User: A histidine sits in a lysine-rich loop of my target, the MmcQ/YjbR family DNA-binding protein from Proteiniclasticum sp. QWL-01. How does my nanobody meet it?

Target: MAIHKSDQFSQRIRDVIEADWSVRPDRPWPDQPRYEVFRHQLSGKWFGVMMVIAGDKIGLAGPDPAAILNLKGDPLQISFLLCQPGFRPAWHMNKKHWFTVLLDGTVGIEPIRELIRISHGLTE

Starting nanobody: QVQLVESGGGLVQAGGSLRLSCAASRSISRAMSMGWYRQAPGKQRELVADIEFDGDTNYADSVKGRFTIARDNAKNTAYLQMNSLKPEDTAVYYCNADFLVGNGPELWGQGTQVTVSS

Predicted starting complex, target first:
Amino acid sequence: MAIHKSDQFSQRIRDVIEADWSVRPDRPWPDQPRYEVFRHQLSGKWFGVMMVIAGDKIGLAGPDPAAILNLKGDPLQISFLLCQPGFRPAWHMNKKHWFTVLLDGTVGIEPIRELIRISHGLTE
Amino acid sequence: QVQLVESGGGLVQAGGSLRLSCAASRSISRAMSMGWYRQAPGKQRELVADIEFDGDTNYADSVKGRFTIARDNAKNTAYLQMNSLKPEDTAVYYCNADFLVGNGPELWGQGTQVTVSS
Repeated sequence: MAIHKSDQFSQRIRDVIEADWSVRPDRPWPDQPRYEVFRHQLSGKWFGVMMVIAGDKIGLAGPDPAAILNLKGDPLQISFLLCQPGFRPAWHMNKKHWFTVLLDGTVGIEPIRELIRISHGLTE
Repeated sequence: QVQLVESGGGLVQAGGSLRLSCAASRSISRAMSMGWYRQAPGKQRELVADIEFDGDTNYADSVKGRFTIARDNAKNTAYLQMNSLKPEDTAVYYCNADFLVGNGPELWGQGTQVTVSS
């Protein structure tokens, strides 16, 4: 199933974030346990939000669960990313400065790692 | 059933101030982000300001230094303080919010008119 592959991919992303930035996710909303936030230790600002949502909410076929990661970017970068497979307008976040990447393998780990680096830098 | 309610719009002279409020019509779960957009007749709706749950803010260049957004997370209410208003700020101002109510879409208010006379 796609969600099982996405769970493994999501864990790889968490591992990358911990390895590169020493950040583990937290869950600031007890009523939304599938929402995980990656934040700067000192400022508390968010640089990533990982979620599992119904796939049809972000334009996928059917309601099967889809894992996503919201990241911050500059508006020009976002406009280019939205033209590529695996990217969507931000779910639940400001669409001008945030975007969604699908965690289903469409976008590889290393491109996502670079996008996280950019988001981390924009939010310090 | 759940709606966003804007208040505080009106007619004001250039250089004046207004404070807009936006609240959910009933108490619901927390909003991830709240913000204000505006639309003048014949123009596209544009972002004015937004504020995320963590307090991070963003402003359109045309309003930086003049407008201030704030939120009260306990009440799911956003406020937009508009100072040094100019005739070009004349528009219908729409509140926007993304609530954590299942996987539902973002919500929009009905809009409140702001008119700045010279």

Reply: That is target His92, which the binder's Met32, Asp98 and Leu100 lie against, numbering each chain sequentially. All structures and binding outcomes here are computational estimates, not measurements.

User: In the binder, is phenylalanine 99 to arginine with leucine 100 to phenylalanine neutral?

Reply: No, it is predicted to be detrimental. Leu100 in CDR3 nestles against target Trp29, Tyr35 and His92, where a rigid ring may fit poorly. The mutant has no reliable pose to check this against.

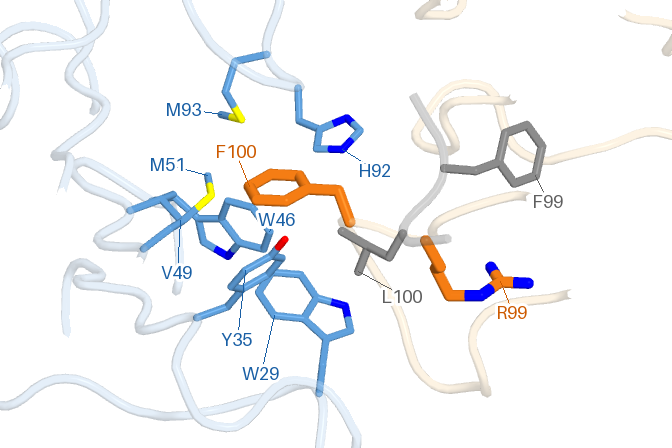
Phe100 and Arg99 near target Trp29, Tyr35 and His92, with old side chains gray, new ones orange and target residues blue. Only one of the repeated predictions is pictured each time, with dashes for its possible hydrogen bonds; the text counts only contacts that most of the models share.

User: Are methionine 32 to leucine, phenylalanine 53 to arginine and valine 101 to leucine likely to strengthen binding?

Reply: No, weaker binding is predicted. Met32 in CDR1 and Phe53 in CDR2 both cover target Trp29 and Trp46. Branching or charge may disturb that nonpolar packing, though the new pose is uncertain.

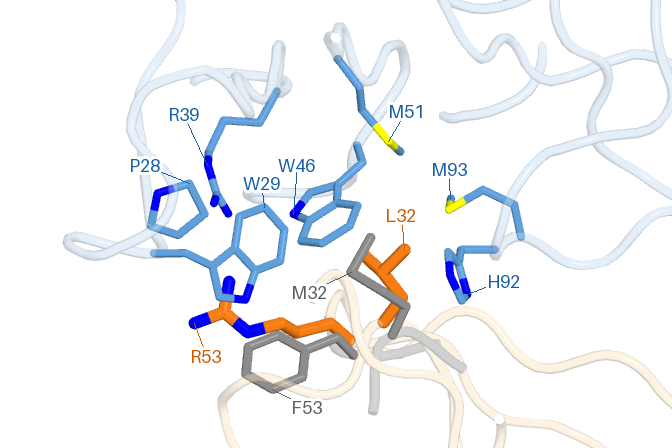
Leu32 and Arg53 near target Trp29 and Trp46.

User: Do aspartate 98 to tryptophan and glutamate 106 to isoleucine undermine the working design?

Reply: Yes, in the prediction. No dependable pose emerges, but isoleucine cannot keep Glu106's salt bridge to target Lys95, and tryptophan may crowd target His92.

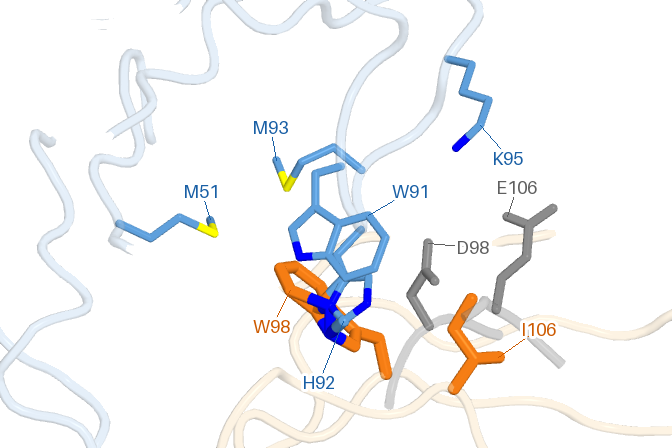
Trp98 and Ile106 near target His92 and Lys95.

User: Would asparagine 58 to aspartate with leucine 100 to proline bind less well?

Reply: No, it is expected to bind about as well, so the starting design stays. Asn58 hydrogen-bonds to target His97, as aspartate might too, but the new contacts are unresolved.

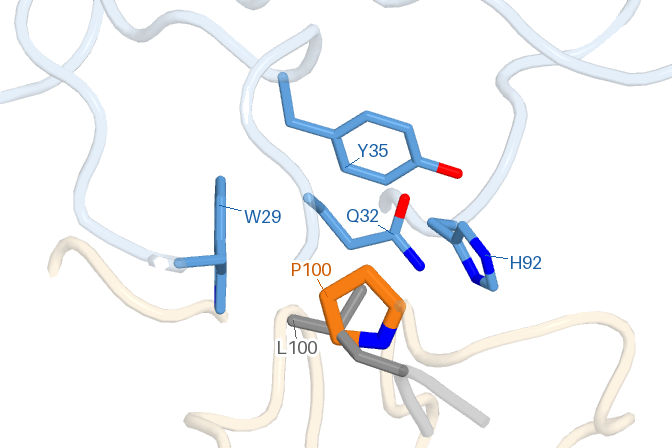
Pro100 near target Trp29, Tyr35 and His92.

User: Do arginine 30 to phenylalanine, aspartate 54 to lysine and leucine 100 to histidine gain affinity?

Reply: No, predicted affinity falls. The pose is uncertain, but Arg30's salt bridge to target Asp31 cannot survive, and Asp54's hydrogen bond to the target Trp46 backbone is at risk.

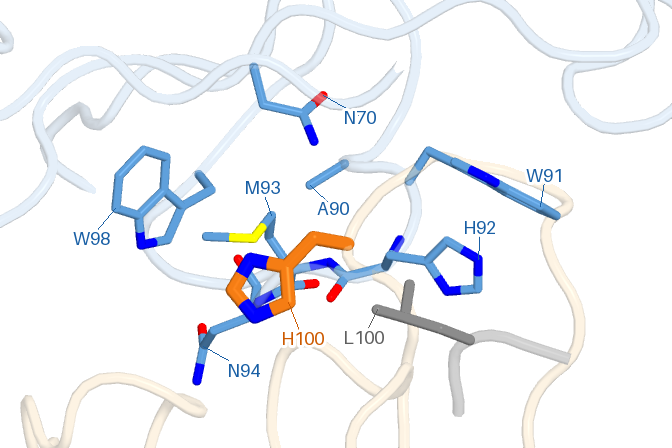
His100 near target Trp91 and His92, with the mutant laid onto the earlier design's pose.

User: Is it neutral to change glutamate 52 to tyrosine, aspartate 54 to glutamine and asparagine 58 to histidine?

Reply: No, it is computed to be harmful. The original CDR2 residues hydrogen-bond to target Asn94, Trp46 and His97, respectively. Larger replacements may spoil that spacing, though no firm pose shows it.

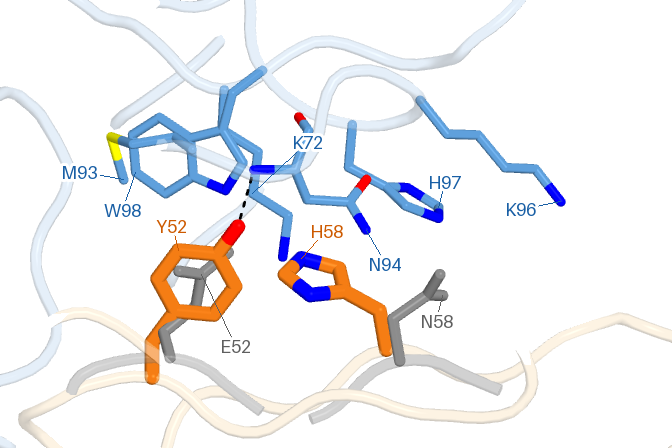
His58 and Tyr52 near target Asn94 and His97.

User: Might arginine 30 to aspartate with methionine 32 to tyrosine strengthen binding?

Reply: No, predicted binding weakens, without a trustworthy pose. Asp30 may repel target Asp31, and tyrosine may be too bulky for Met32's place between target Trp29 and His92.

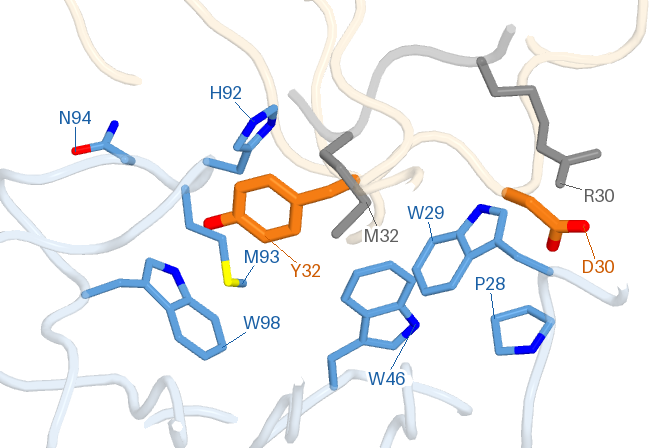
Tyr32 and Asp30 near target Trp29 and His92.

User: Do asparagine 58 to lysine and asparagine 103 to aspartate undermine the interface?

Reply: Yes, they are predicted to. Lys58 would bring positive charge near target Lys72 and Lys96, while Asn103 only grazes target Lys57. Repulsion is plausible, but the pose is unsettled.

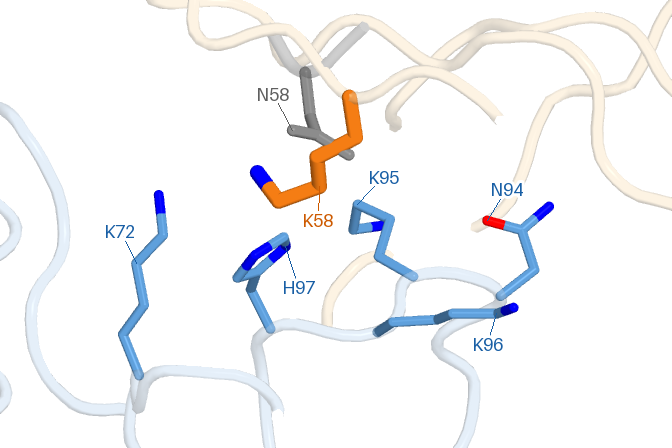
Lys58 near target Lys72, Lys96 and His97.

User: Would aspartate 98 to glycine, leucine 100 to proline and glycine 102 to tryptophan bind less well?

Reply: No, predicted binding is far better, and this becomes the working design. Gly98 and Pro100 ease away from target His92, with proline still against target Trp29 and Tyr35. Trp102 reaches target Ile53 and Ala54, and binder Met32 trades target Trp46 for Met51. CDR3 may be settling into a better shape, but this mutant alone cannot assign credit.

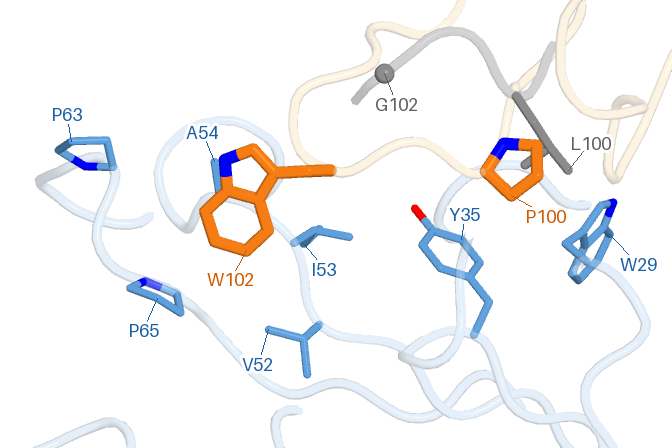
Pro100 and Trp102 near target Trp29, Tyr35, Ile53 and Ala54.

User: Do asparagine 58 to aspartate and tryptophan 102 to glycine gain affinity?

Reply: Yes, predicted affinity improves, and both are carried forward. Asn58 merely rests on target Asn94, whereas Asp58 hydrogen-bonds to target Asn94 and His97 and forms a salt bridge with Lys96. Binder Asn103 takes over Trp102's contact with target Ile53 and bonds to Tyr35, while binder Gly104 bonds to target His92.

Only Gly98 separates this design from the earlier neutral mutant, so it matters alongside Asp58 and Pro100, perhaps by giving CDR3 room or flexibility.

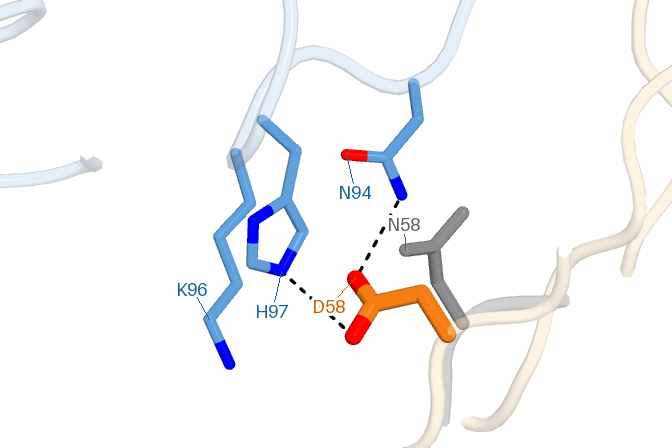
Asp58 near target Asn94, Lys96 and His97.

User: Are alanine 31 to proline, phenylalanine 53 to leucine and glycine 104 to aspartate neutral together?

Reply: No, they are predicted to hurt. Leu53 still meets target Trp46 and adds Trp29, but binder Ser33 loses its backbone bond to target His92, and Asn103 its bond to target Tyr35. Pro31 and Asp104 may strain their loops.

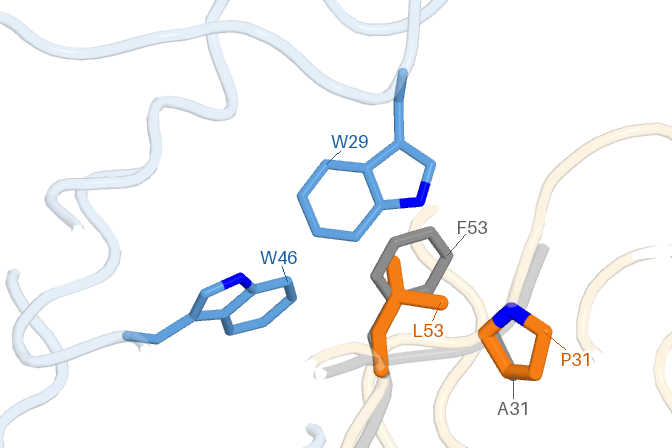
Leu53 and Pro31 near target Trp29 and Trp46.

User: Are methionine 32 to glutamine, proline 100 to alanine and glycine 102 to aspartate likely to help?

Reply: No, predicted binding is far weaker, with no credible pose. Met32 now lies among target Trp29, Tyr35, Val49, Met51, His92 and Met93, a largely nonpolar pocket that probably disfavors an amide. Alanine also gives up proline's rigidity.

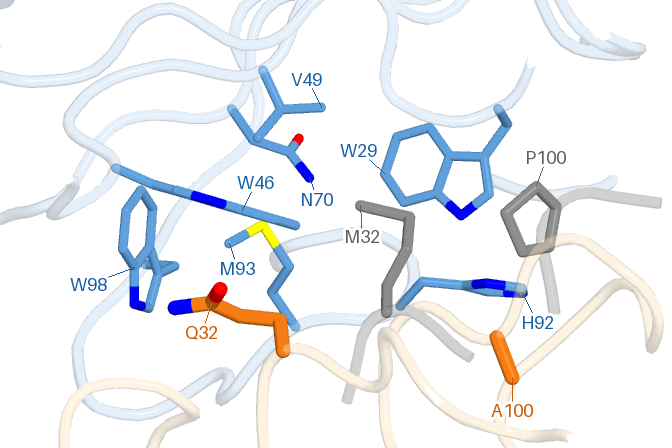
Gln32 and Ala100 near target Trp29, Val49 and His92.

User: Do serine 33 to isoleucine, aspartate 54 to threonine and glutamate 106 to tyrosine undermine the working design?

Reply: Yes, by prediction. Ile33 loses serine's hydrogen bonds to the target His92 backbone, and Thr54 loses the bond to target Trp46. Tyr106 adds packing on target Trp91 but reduces the Lys95 salt bridge to a hydrogen bond. The new packing apparently cannot compensate.

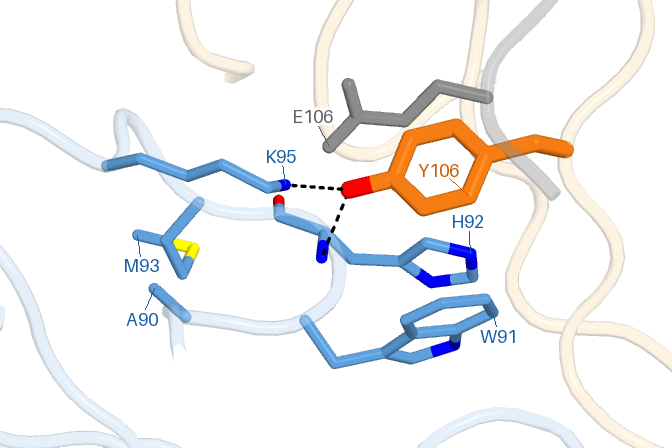
Tyr106 near target Trp91, His92 and Lys95.

User: Would serine 33 to isoleucine, aspartate 56 to phenylalanine and asparagine 103 to glutamine bind less well?

Reply: Yes, far less well in the model. Ile33 again forfeits the bonds to target His92, and Phe56 rests on target Lys72 without aspartate's salt bridge. Gln103 shifts its hydrogen bond from target Tyr35 to Gln32. The lost polar pairings are likely causes.

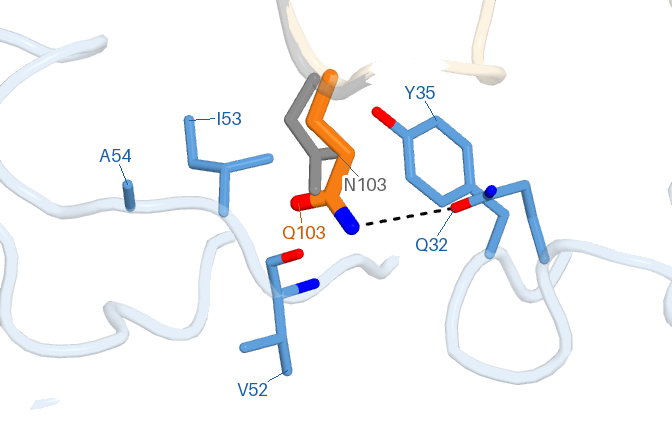
Gln103 near target Gln32, Tyr35 and Ile53.

User: Does phenylalanine 53 to arginine with glycine 98 to asparagine gain affinity?

Reply: No, predicted affinity drops sharply. Arg53 keeps contact with target Trp46 but approaches the like-charged target Arg39. Asn98 presses on target His92, and binder Met32 loses target Met51 and Met93. Either repulsion or crowding could be responsible.

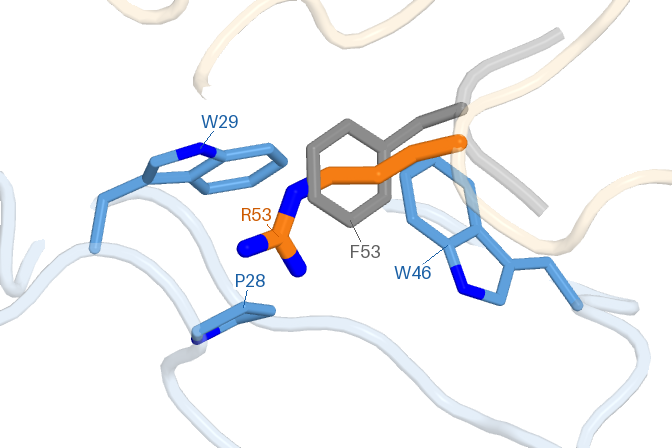
Arg53 near target Trp29 and Trp46.

User: Is the combination of arginine 30 to aspartate, glycine 98 to serine and proline 100 to leucine neutral?

Reply: No, it is predicted to be very detrimental. It removes CDR3's glycine and its proline, which lies on target Trp29, Gln32 and Tyr35. The loop may change shape, but no reliable pose confirms that.

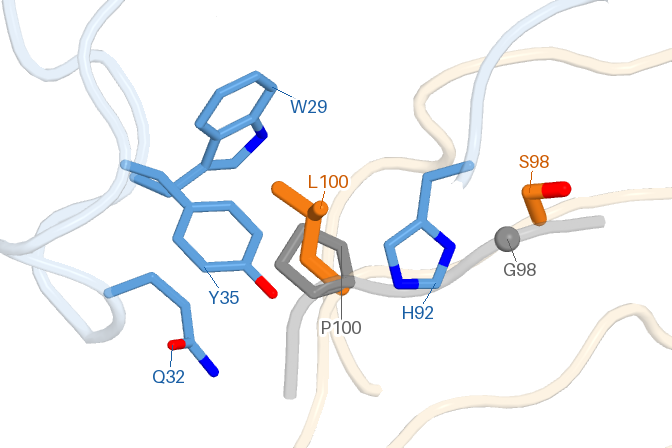
Leu100 and Ser98 near target Trp29, Tyr35 and His92.

User: Could arginine 30 to aspartate, methionine 32 to phenylalanine and aspartate 58 to glutamate strengthen binding?

Reply: No, much weaker binding is expected, and the pose is doubtful. Phenylalanine may not fit Met32's pocket, and glutamate may overreach Asp58's partners, target Asn94, Lys96 and His97.

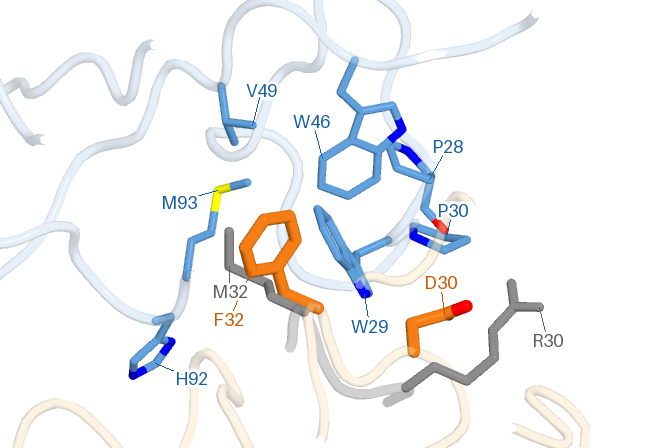
Phe32 and Asp30 near target Trp29 and His92, with the mutant laid onto the earlier design's pose.

User: Do methionine 32 to histidine, glycine 98 to asparagine and proline 100 to glutamine undermine the working design?

Reply: Yes, severely in the prediction. Polar groups replace the nonpolar packing of Met32 and Pro100 on target Trp29 and Tyr35, a plausible cause that the uncertain pose cannot confirm.

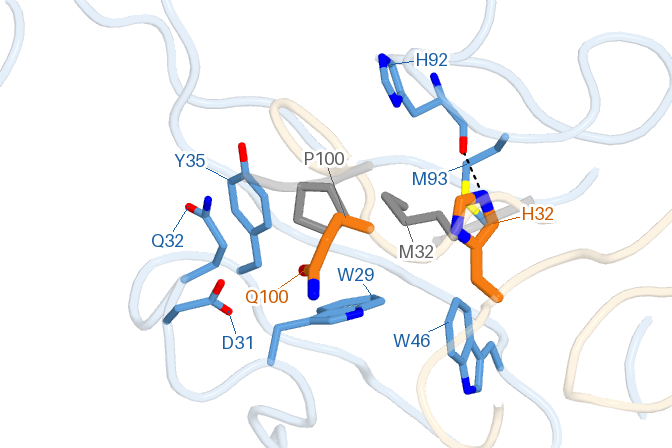
His32 and Gln100 near target Trp29, Tyr35 and His92.

User: Which design is best overall, and what does this target want?

Reply: The best carries asparagine 58 to aspartate, aspartate 98 to glycine and leucine 100 to proline. It is predicted to bind far better than the start, with moderate confidence in its interface.

Final nanobody: QVQLVESGGGLVQAGGSLRLSCAASRSISRAMSMGWYRQAPGKQRELVADIEFDGDTDYADSVKGRFTIARDNAKNTAYLQMNSLKPEDTAVYYCNAGFPVGNGPELWGQGTQVTVSS

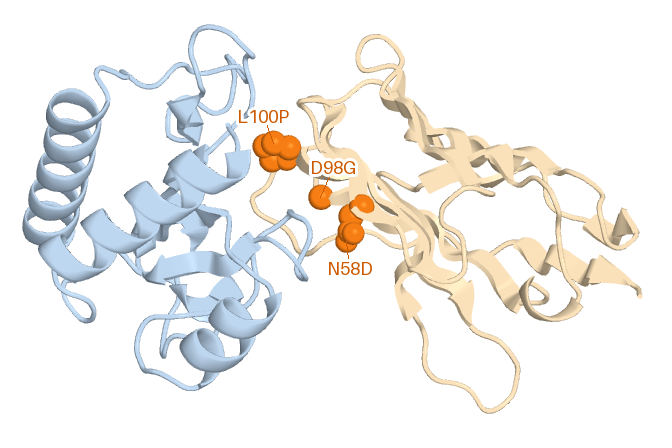
The final complex, with the target pale blue, the binder pale orange and side chains differing from the start as orange spheres.

The predictions favor flexible, nonpolar Met32 in the pocket beside target His92, Pro100 against target Trp29 and Tyr35, and glycine at binder position 98. Around these, they favor Phe53 on target Trp46 and small, polar Ser33 bonding to the target His92 backbone. Binder Asp56, Asp58 and Glu106 supply negative charges for target Lys72, Lys96 and Lys95, respectively.

They disfavor rings or polar groups at binder position 32, positive charge in CDR2, and trading hydrogen bonds or salt bridges for bulk. Because the replacements come in groups, most of these single-position preferences remain inferences.